Engineer: The surface this binder covers is a patch of helices and loops on DNA-3-methyladenine glycosylase II from Idiomarina, where hydrophobic side chains lie among serines and positively charged residues. The design is a helical minibinder of 77 residues.

The target is: MKTTPAIVRQHLIDTQPGIDLLLLQLPERGLLAASETPVIEALPRIIIRQMLSLKASATIIERAEQKAKALGVGRIAYIPAEELTGCGVSRSKAAAINSVAHCHQTQPERIDAWSQMNSADLIKDVTQLKGIGPWTASILAMFHFAHEDLFPIQDSSLRKAMSLLKDQDILIIPERAQPYRSYLACYLWDMLDQARL

The starting binder is: MSERLYRLLEEIAKLPTIEEKARALAEVLMENISGPPDDEDAAEDWLIAYARFLAEELEAHPDMSPREIYLDNTERR

Co-folded model of the target and the binder:
């Protein structure tokens, strides 16, 4: 049977007791699709979004985009670290972004290989870059490479959503959502974003 | 507690420099968002950058209330 958004959502309903009413009130999510954006563009933006609201991260990314243009470097990744901090990017994030740029320049075949890796190998390799942890690697895997079976337990919003659901006697068990754990995470984020919890 | 926070944000917005605003906002963030991360180096670095970002937003948008600026930039929604 062909995987459809409806099949995925029904699987989450079947595997997460009590979640059905909350899931059915949300817009149905389409299937994840691999991004055509180069990793050198995507990964610095994921790093910036870490632990920030959507609005704050969008503002900082826009500042960084304008800075890259003003400096003539063409990419956020190539902005010098001190100029990134002037945009609102923390020093640790700026260092991580510079390590991505270095890797892209010195090991382009390493980055090219990421599209062929399974989730475990991808996360292991990406997290070896200085300043890049499991959350950033998981977001890259899920949304850039469309990996469908990751639940980034490190995400504070997912932990918050699980806690709020537990208060309603709904126990989320991510391992039971296999092979669609990424979609479980997305729907939990949607519940928070739409103030359903 | 929220009312105390909003009055404090009004006072912070009156501070004369971004550095003074940022220092005060760092205390606000430490006390009022989901507790600091356990990683001390990452928590401090994140706190400093976020506090300065908020201070700059207060300076850039004098026509918005400090409450609006804080909530827009610290809440998920």
């Amino acid at each position: 049977m062909k995987t459809t958004p409806a099949i995925v959502r029904q699987h989450l309903i079947d595997t997460q007791p009590g979640i059905d009413l909350l899931l059915l009130q949300l817009p149905e999510r389409g299937l994840l699709a691999a991004s055509e954006t180069p990793v050198i563009e995507a990964l610095p933006r994921i790093i910036i979004r870490q632990m920030l609201s959507l609005k704050a991260s969008a503002t900082i990314i826009e500042r960084a985009e304008q800075k890259a243009k003003a400096l003539g470097v063409g990419r956020i990744a190539y902005i010098p670290a001190e100029e990134l901090t002037g945009c609102g990017v923390s020093r640790s994030k700026a260092a991580a972004i510079n390590s991505v740029a270095h890797c892209h320049q010195t090991q382009p075949e390493r980055i090219d290989a990421w599209s062929q890796m399974n989730s475990a190998d991808l996360i292991k390799d990406v997290t070896q870059l200085k300043g890049i942890g499991p959350w950033t690697a998981s977001i890259l895997a899920m949304f850039h490479f469309a990996h469908e079976d990751l639940f980034p337990i490190q995400d504070s919003s997912l932990r918050k959503a699980m806690s709020l659901l537990k208060d309603q006697d709904i126990l989320i068990i991510p391992e039971r959502a296999q092979p669609y754990r990424s979609y479980l995470a997305c729907y939990l984020w949607d519940m928070l974003d739409q103030a359903r919890l | 507690m929220s009312e105390r926070l909003y009055r404090l944000l009004e006072e912070i917005a009156k501070l004369p420099t971004i550095e003074e605003k940022a220092r005060a906002l760092a205390e606000v963030l430490m006390e009022n968002i989901s507790g600091p991360p356990d990683d001390e180096d990452a928590a401090e670095d994140w706190l400093i950058a976020y506090a300065r970002f908020l201070a700059e937003e207060l300076e850039a948008h004098p026509d918005m209330s400090p409450r609006e600026i804080y909530l827009d930039n610290t809440e998920r929604r």

How do they meet?

Analyst: Every structure and outcome here is a computed view of the interface, and none is a laboratory measurement. The binder's third helix supplies most of the contact. Its D45 hydrogen-bonds to target S92, W46 and Y50 lie against target M51 and L52, and A49 meets target S90. F53 rests on a target helix, whose R63 forms salt bridges with binder E56 and E57. Further along, binder D72, N73 and R76 reach target K55, S53 and L192. This design is the template, and it holds that role until a variant outranks it.

Engineer: Round 1 makes the binder mutation F53→Q, in the third helix. What happens?

Analyst: It ranks far lower. The phenylalanine ring lies against target A56, T59, I60 and R63, and with glutamine the binder has no reliable placement. Those target residues, including the carbon stem of the arginine, offer a largely nonpolar surface that an amide probably covers poorly.

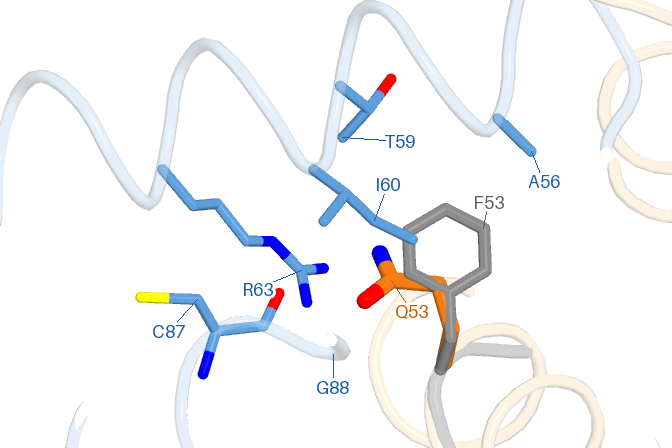
F53→Q is laid onto the template's pose, with the old side chain gray, the new one orange, and target residues including A56, T59, I60 and R63 blue. In every panel, a dashed line is a polar contact in that particular model; only those that persist from model to model count as bonds in the text.

Engineer: Round 2 combines D45→L and F53→S with N73→D in the fourth helix.

Analyst: The modelled interaction gets much weaker, and the pose becomes uncertain. Leucine cannot make D45's side-chain hydrogen bonds to target S92, serine is far smaller than the ring it replaces, and aspartate adds a charge where N73's backbone bonds to target S53. Any of these could contribute.

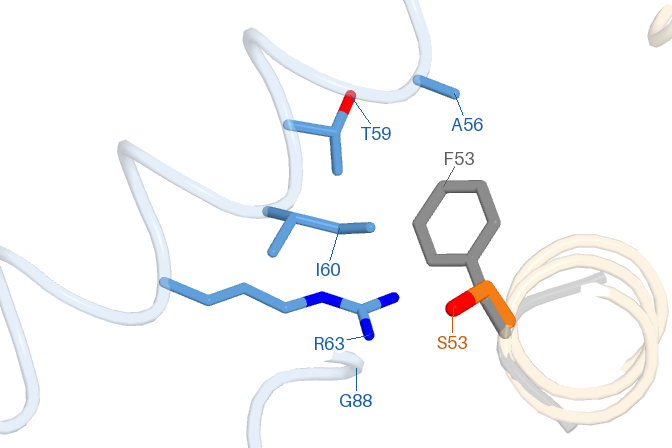
F53→S is overlaid on the template's pose beside target A56, T59, I60 and R63.

Engineer: What about Y50→W, F53→L and E57→L, all in the third helix, in round 3?

Analyst: They are expected to hurt badly. No dependable pose emerges, so the old contacts are the only guide. Tryptophan may crowd target L52, leucine at 53 lacks the flat ring, and leucine at 57 cannot form a salt bridge with target R63. Their effects can't be separated.

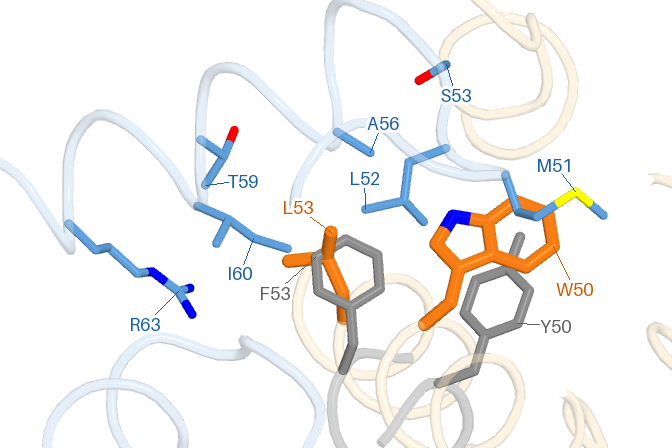
F53→L and Y50→W appear with target L52, A56, I60 and R63.

Engineer: Round 4 tries F53→E alone.

Analyst: That comes out far behind in the prediction, with no settled placement. Glutamate could in principle pair with target R63, but a charge seems a poor exchange for a ring covering target A56, T59 and I60.

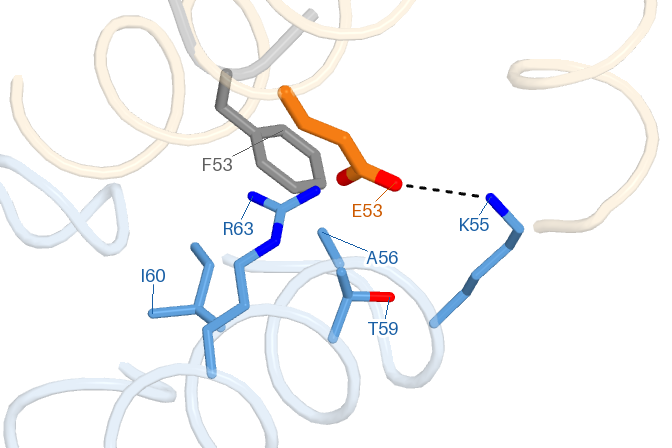
F53→E is shown with target K55, A56, T59, I60 and R63.

Engineer: Round 5 reverses the charge at the binder's C-terminus with R77→E.

Analyst: The ranking is essentially unchanged, and the template stays. Arginine only grazes target D193, while glutamate grazes both that residue and target L54. Binder Y50 also gains contact with target A56. The chain's end is probably too loosely engaged for this reversal to matter.

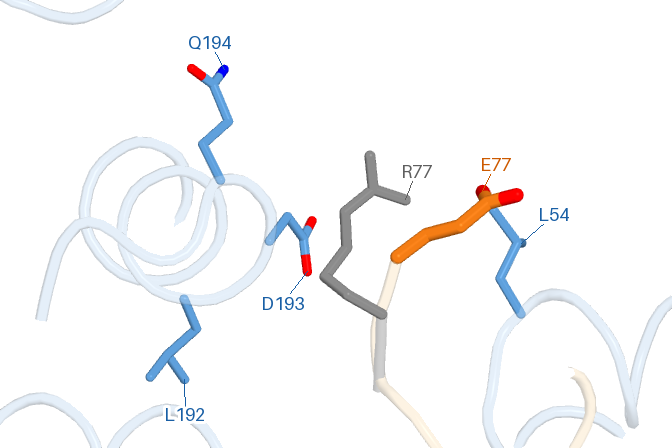
R77→E is shown near target L54, L192, D193 and Q194.

Engineer: And A49→I, in the third helix, for round 6?

Analyst: It is predicted to destabilize the complex severely. Alanine's methyl group sits against target S90, and with isoleucine the binder's position is unresolved. The likely reason is that the helix passes too close to this target loop to admit a larger, branched side chain.

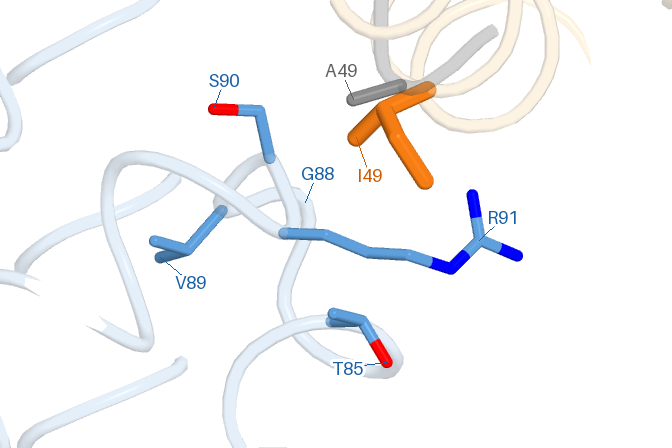
A49→I appears beside target G88, V89, S90 and R91.

Engineer: Round 7 brings E57→R together with E75→R and R77→K in the tail.

Analyst: This variant ranks lower and lacks a trustworthy pose. E57's salt bridge partner is target R63, which an arginine might repel. E75 and R77 only brush target S53 and D193. Repulsion is plausible, but this round doesn't isolate it.

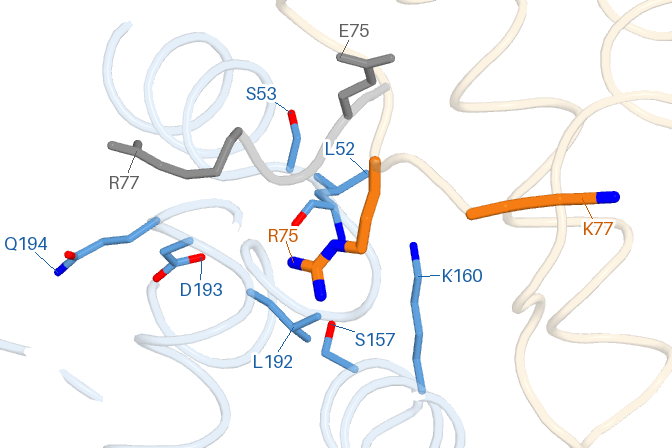
R77→K and E75→R are laid onto the template's pose, with target S53, K160, L192 and D193 among the residues drawn.

Engineer: Round 8 takes E75→R by itself.

Analyst: The modelled interaction gets much stronger, and this becomes the template. Either side chain barely reaches target S53, but the neighboring binder R76 now settles against target M51, L52 and S53. The benefit may therefore be indirect, through how the tail lies. It also suggests that round 7's loss involves one or both of the other mutations.

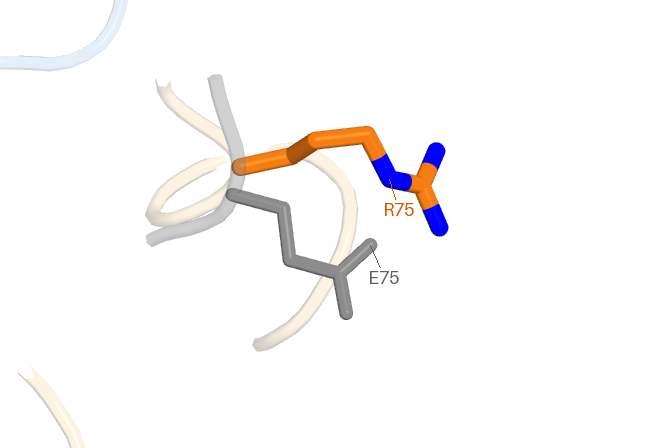
E75→R is shown with no target residue near enough to draw.

Engineer: Round 9 makes I33→A, in the loop after the second helix.

Analyst: It falls far behind the new template in the prediction. Neither isoleucine nor alanine keeps a steady hold on the target here, so the contacts don't explain the loss.

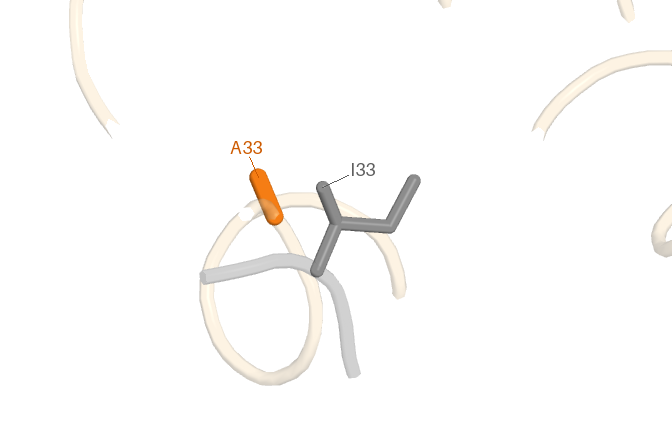
I33→A appears without any target residue in drawing range.

Engineer: Round 10 returns to F53→Q, now with R75 present.

Analyst: Again it ranks far lower. The ring's packing against target A56, T59, I60 and R63 gives way to an uncertain pose, so the altered tail apparently cannot compensate.

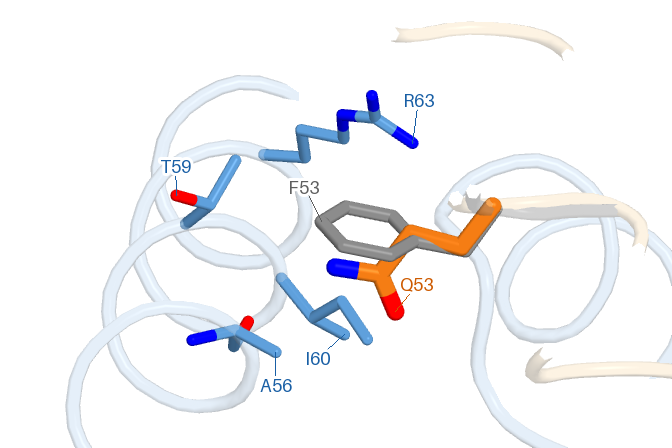
F53→Q is superimposed on the template's pose by target A56, T59, I60 and R63.

Engineer: Round 11 has S34→L and P36→M in the loop, plus D41→Y in the third helix.

Analyst: Together they are expected to hurt greatly, and the binder can't be placed with confidence. In the template, S34 and P36 skim target M51, and D41 skims target S92. Bulkier residues might crowd this edge or reshape the loop, but such light contacts single out no cause.

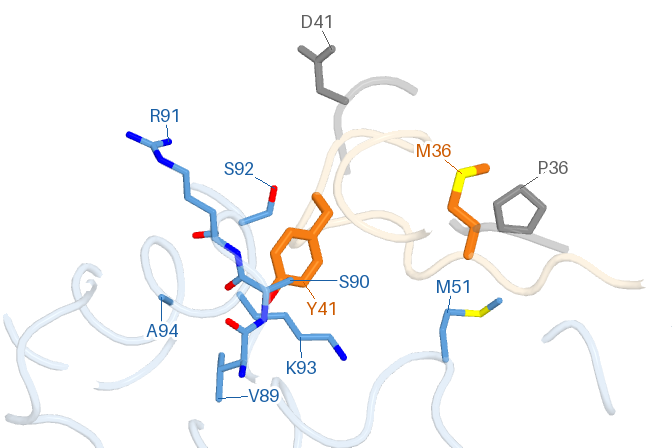
D41→Y and P36→M are shown with target M51 and the stretch from V89 to A94.

Engineer: How does F53→M fare in round 12?

Analyst: The predicted interaction is much weaker, with no clear pose. Methionine is hydrophobic, so that property alone seems insufficient. The surface formed by target A56, T59, I60 and R63 probably suits a broad, rigid ring better than a flexible chain.

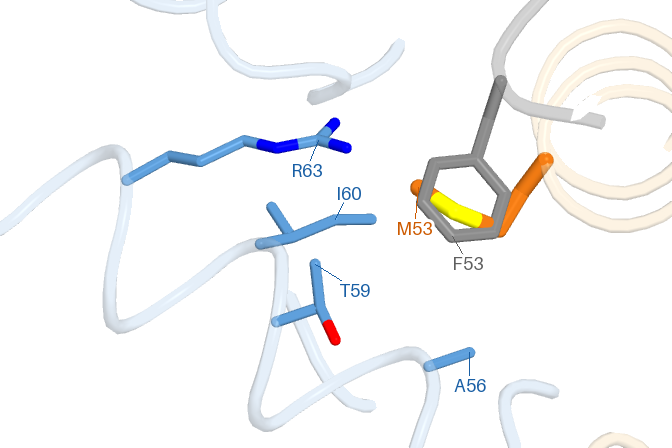
F53→M appears with target A56, T59, I60 and R63.

Engineer: Round 13 joins A49→L and E56→K to T74→S in the fourth helix.

Analyst: That set is predicted to destabilize the complex sharply, leaving its geometry in doubt. Leucine may crowd target S90, as suspected for isoleucine, and lysine puts a like charge in place of E56's salt bridge to target R63. T74 has only glancing contact with target S53. The blame can't be apportioned.

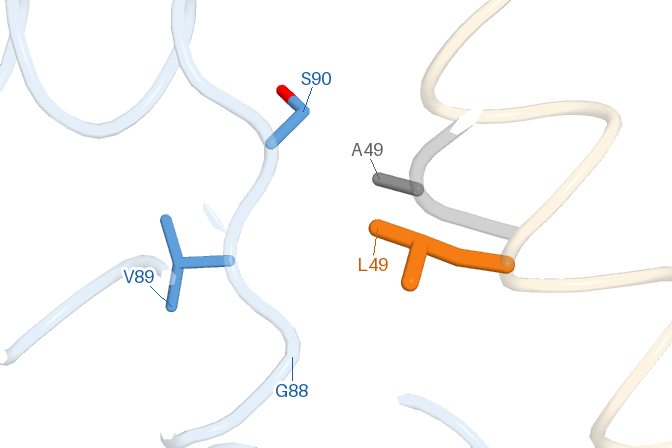
A49→L is shown beside target G88, V89 and S90.

Engineer: In round 14, the mutations are Y50→F, N73→Q and T74→K.

Analyst: They come out well behind, a large predicted loss with no reliable pose. In the template, Y50 rests on target L52 and A56, and N73's backbone bonds to target S53. Phenylalanine drops a hydroxyl, glutamine lengthens the amide side chain, and lysine adds positive charge in the vicinity of target K55. Which matters is unclear.

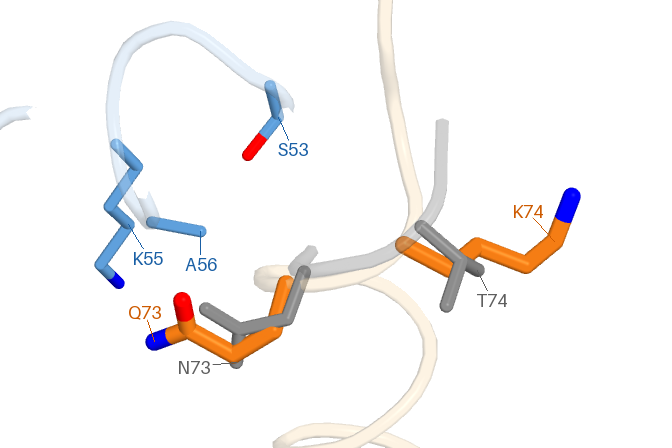
N73→Q and T74→K appear with target S53, K55 and A56.

Engineer: Round 15 tries P36→E, F53→L and T74→L.

Analyst: It ranks far lower, and no convincing arrangement emerges. P36 and T74 touch target M51 and S53 only lightly, whereas F53 is well seated on the target helix. Losing the ring fits the single mutations at 53, though the other changes may add to the damage.

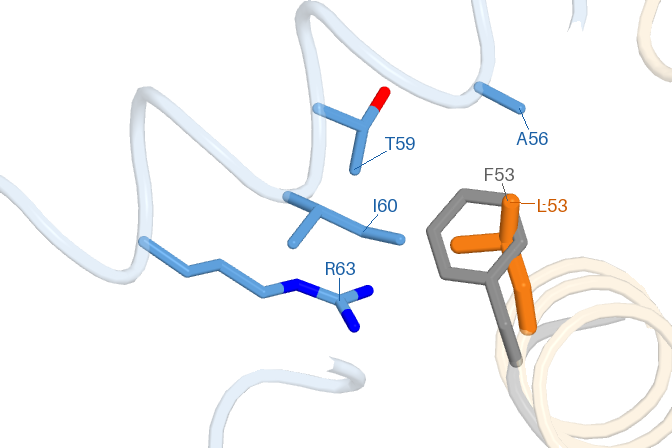
F53→L is drawn against target A56, T59, I60 and R63.

Engineer: Round 16 shortens a tail side chain with R75→A.

Analyst: The modelled interaction gets weaker, so R75 stays. Alanine still brushes target S53, and binder N73 gains contact with target A56, but binder R76 loses its packing against target M51, L52 and S53. This mirrors round 8 and supports the idea that arginine at 75 helps position its neighbor.

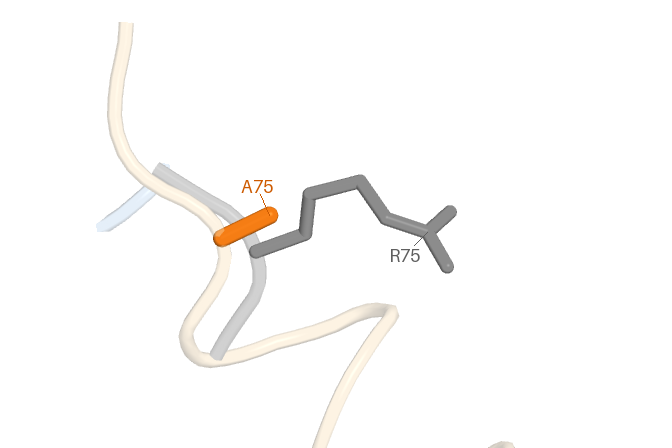
R75→A is shown with no target residue close enough to include.

Engineer: Round 17 combines A13→G, in the first helix, with I33→A and N73→Q.

Analyst: This comes out ahead in the prediction, and all three mutations enter the template. The pose shifts. Binder A33 now lies against target M51, and its backbone bonds to target S156, where isoleucine had no steady contact. Q73 replaces N73's backbone bond to target S53 with a side-chain one, leans on target K55 and bonds to the backbone of target A56. Position 13 still makes no lasting contact.

Elsewhere, binder M30 and S34 engage target M51, and binder N32 hydrogen-bonds to target K160. In exchange, the binder gives up D45's packing on target S92, W46's bond to the target M51 backbone and E57's salt bridge to target R63. Alanine may let the loop approach while glutamine reaches farther, but no single mutation earns the credit. Since I33→A alone ranks far lower, its effect appears to depend on context.

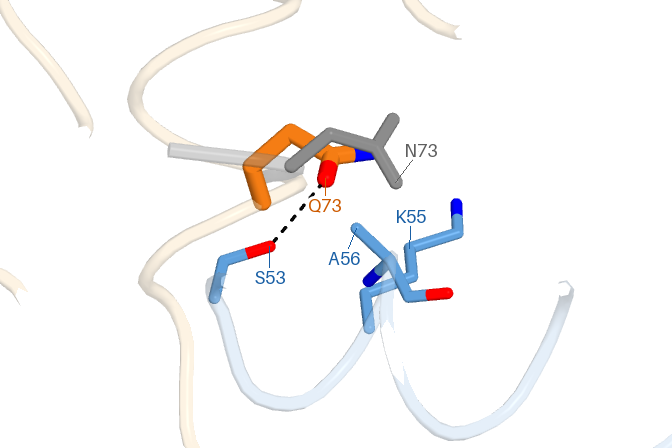
N73→Q appears beside target S53, K55 and A56.

Engineer: Round 18 puts P36→D into the loop.

Analyst: It is expected to hurt a great deal. In this template, proline nestles against target Q50, M51 and W135. Aspartate instead hydrogen-bonds to target S156 and sits close to the like charge of target D155. The pose shifts, and although binder P37 and D38 gain contacts, M30 and A33 leave target M51 and N32 loses target K160. Charge repulsion and the loss of proline's rigid, nonpolar ring probably outweigh the new bonds.

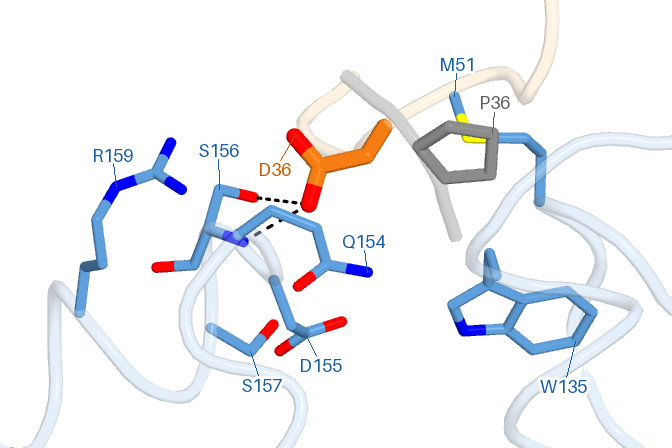
P36→D is shown with target M51, W135, D155 and S156.

Engineer: Which design is best overall?

Analyst: The one from round 17, carrying A13→G, I33→A, N73→Q and E75→R. It ranks far above the start, and its interface is predicted with confidence.

Its sequence is: MSERLYRLLEEIGKLPTIEEKARALAEVLMENASGPPDDEDAAEDWLIAYARFLAEELEAHPDMSPREIYLDQTRRR

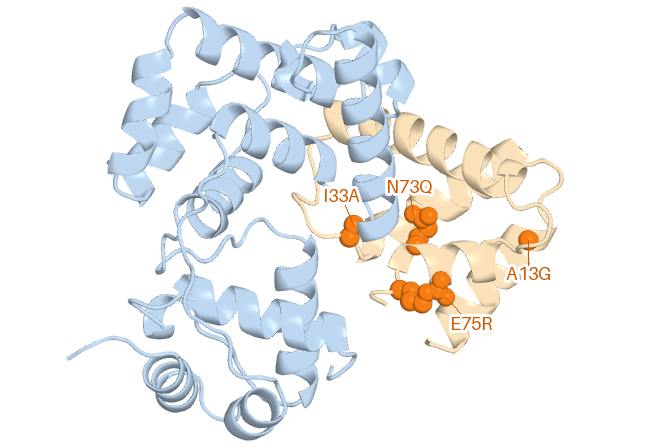
The whole final complex has the target in pale blue and the binder in pale orange, with side chains that differ from the start as orange spheres.

Engineer: So what does this target want from a binder?

Analyst: The predictions favor a helix with phenylalanine at 53, covering target A56, T59, I60 and R63, and a small alanine at 49 against target S90. In the final model, aromatic W46 and Y50 combine packing with hydrogen bonds, D45 bonds around target S90 to S92, and acidic E56 and D72 pair with target R63 and K55, though none of these is tested alone.

Beside that helix, they favor a loop lying close to target M51 and S156, with proline at 36. Alanine at 33 is favored only in company with G13 and Q73, whose amide reaches target S53 and A56. Arginine at 75 is preferred to glutamate or alanine despite hardly meeting the target.

They disfavor polar or flexible replacements for the ring at 53, extra bulk at 49 and an acid at 36 beside target D155. Less certainly, since the evidence comes from combined mutations, they also argue against positive charges at 56 or 57, facing target R63.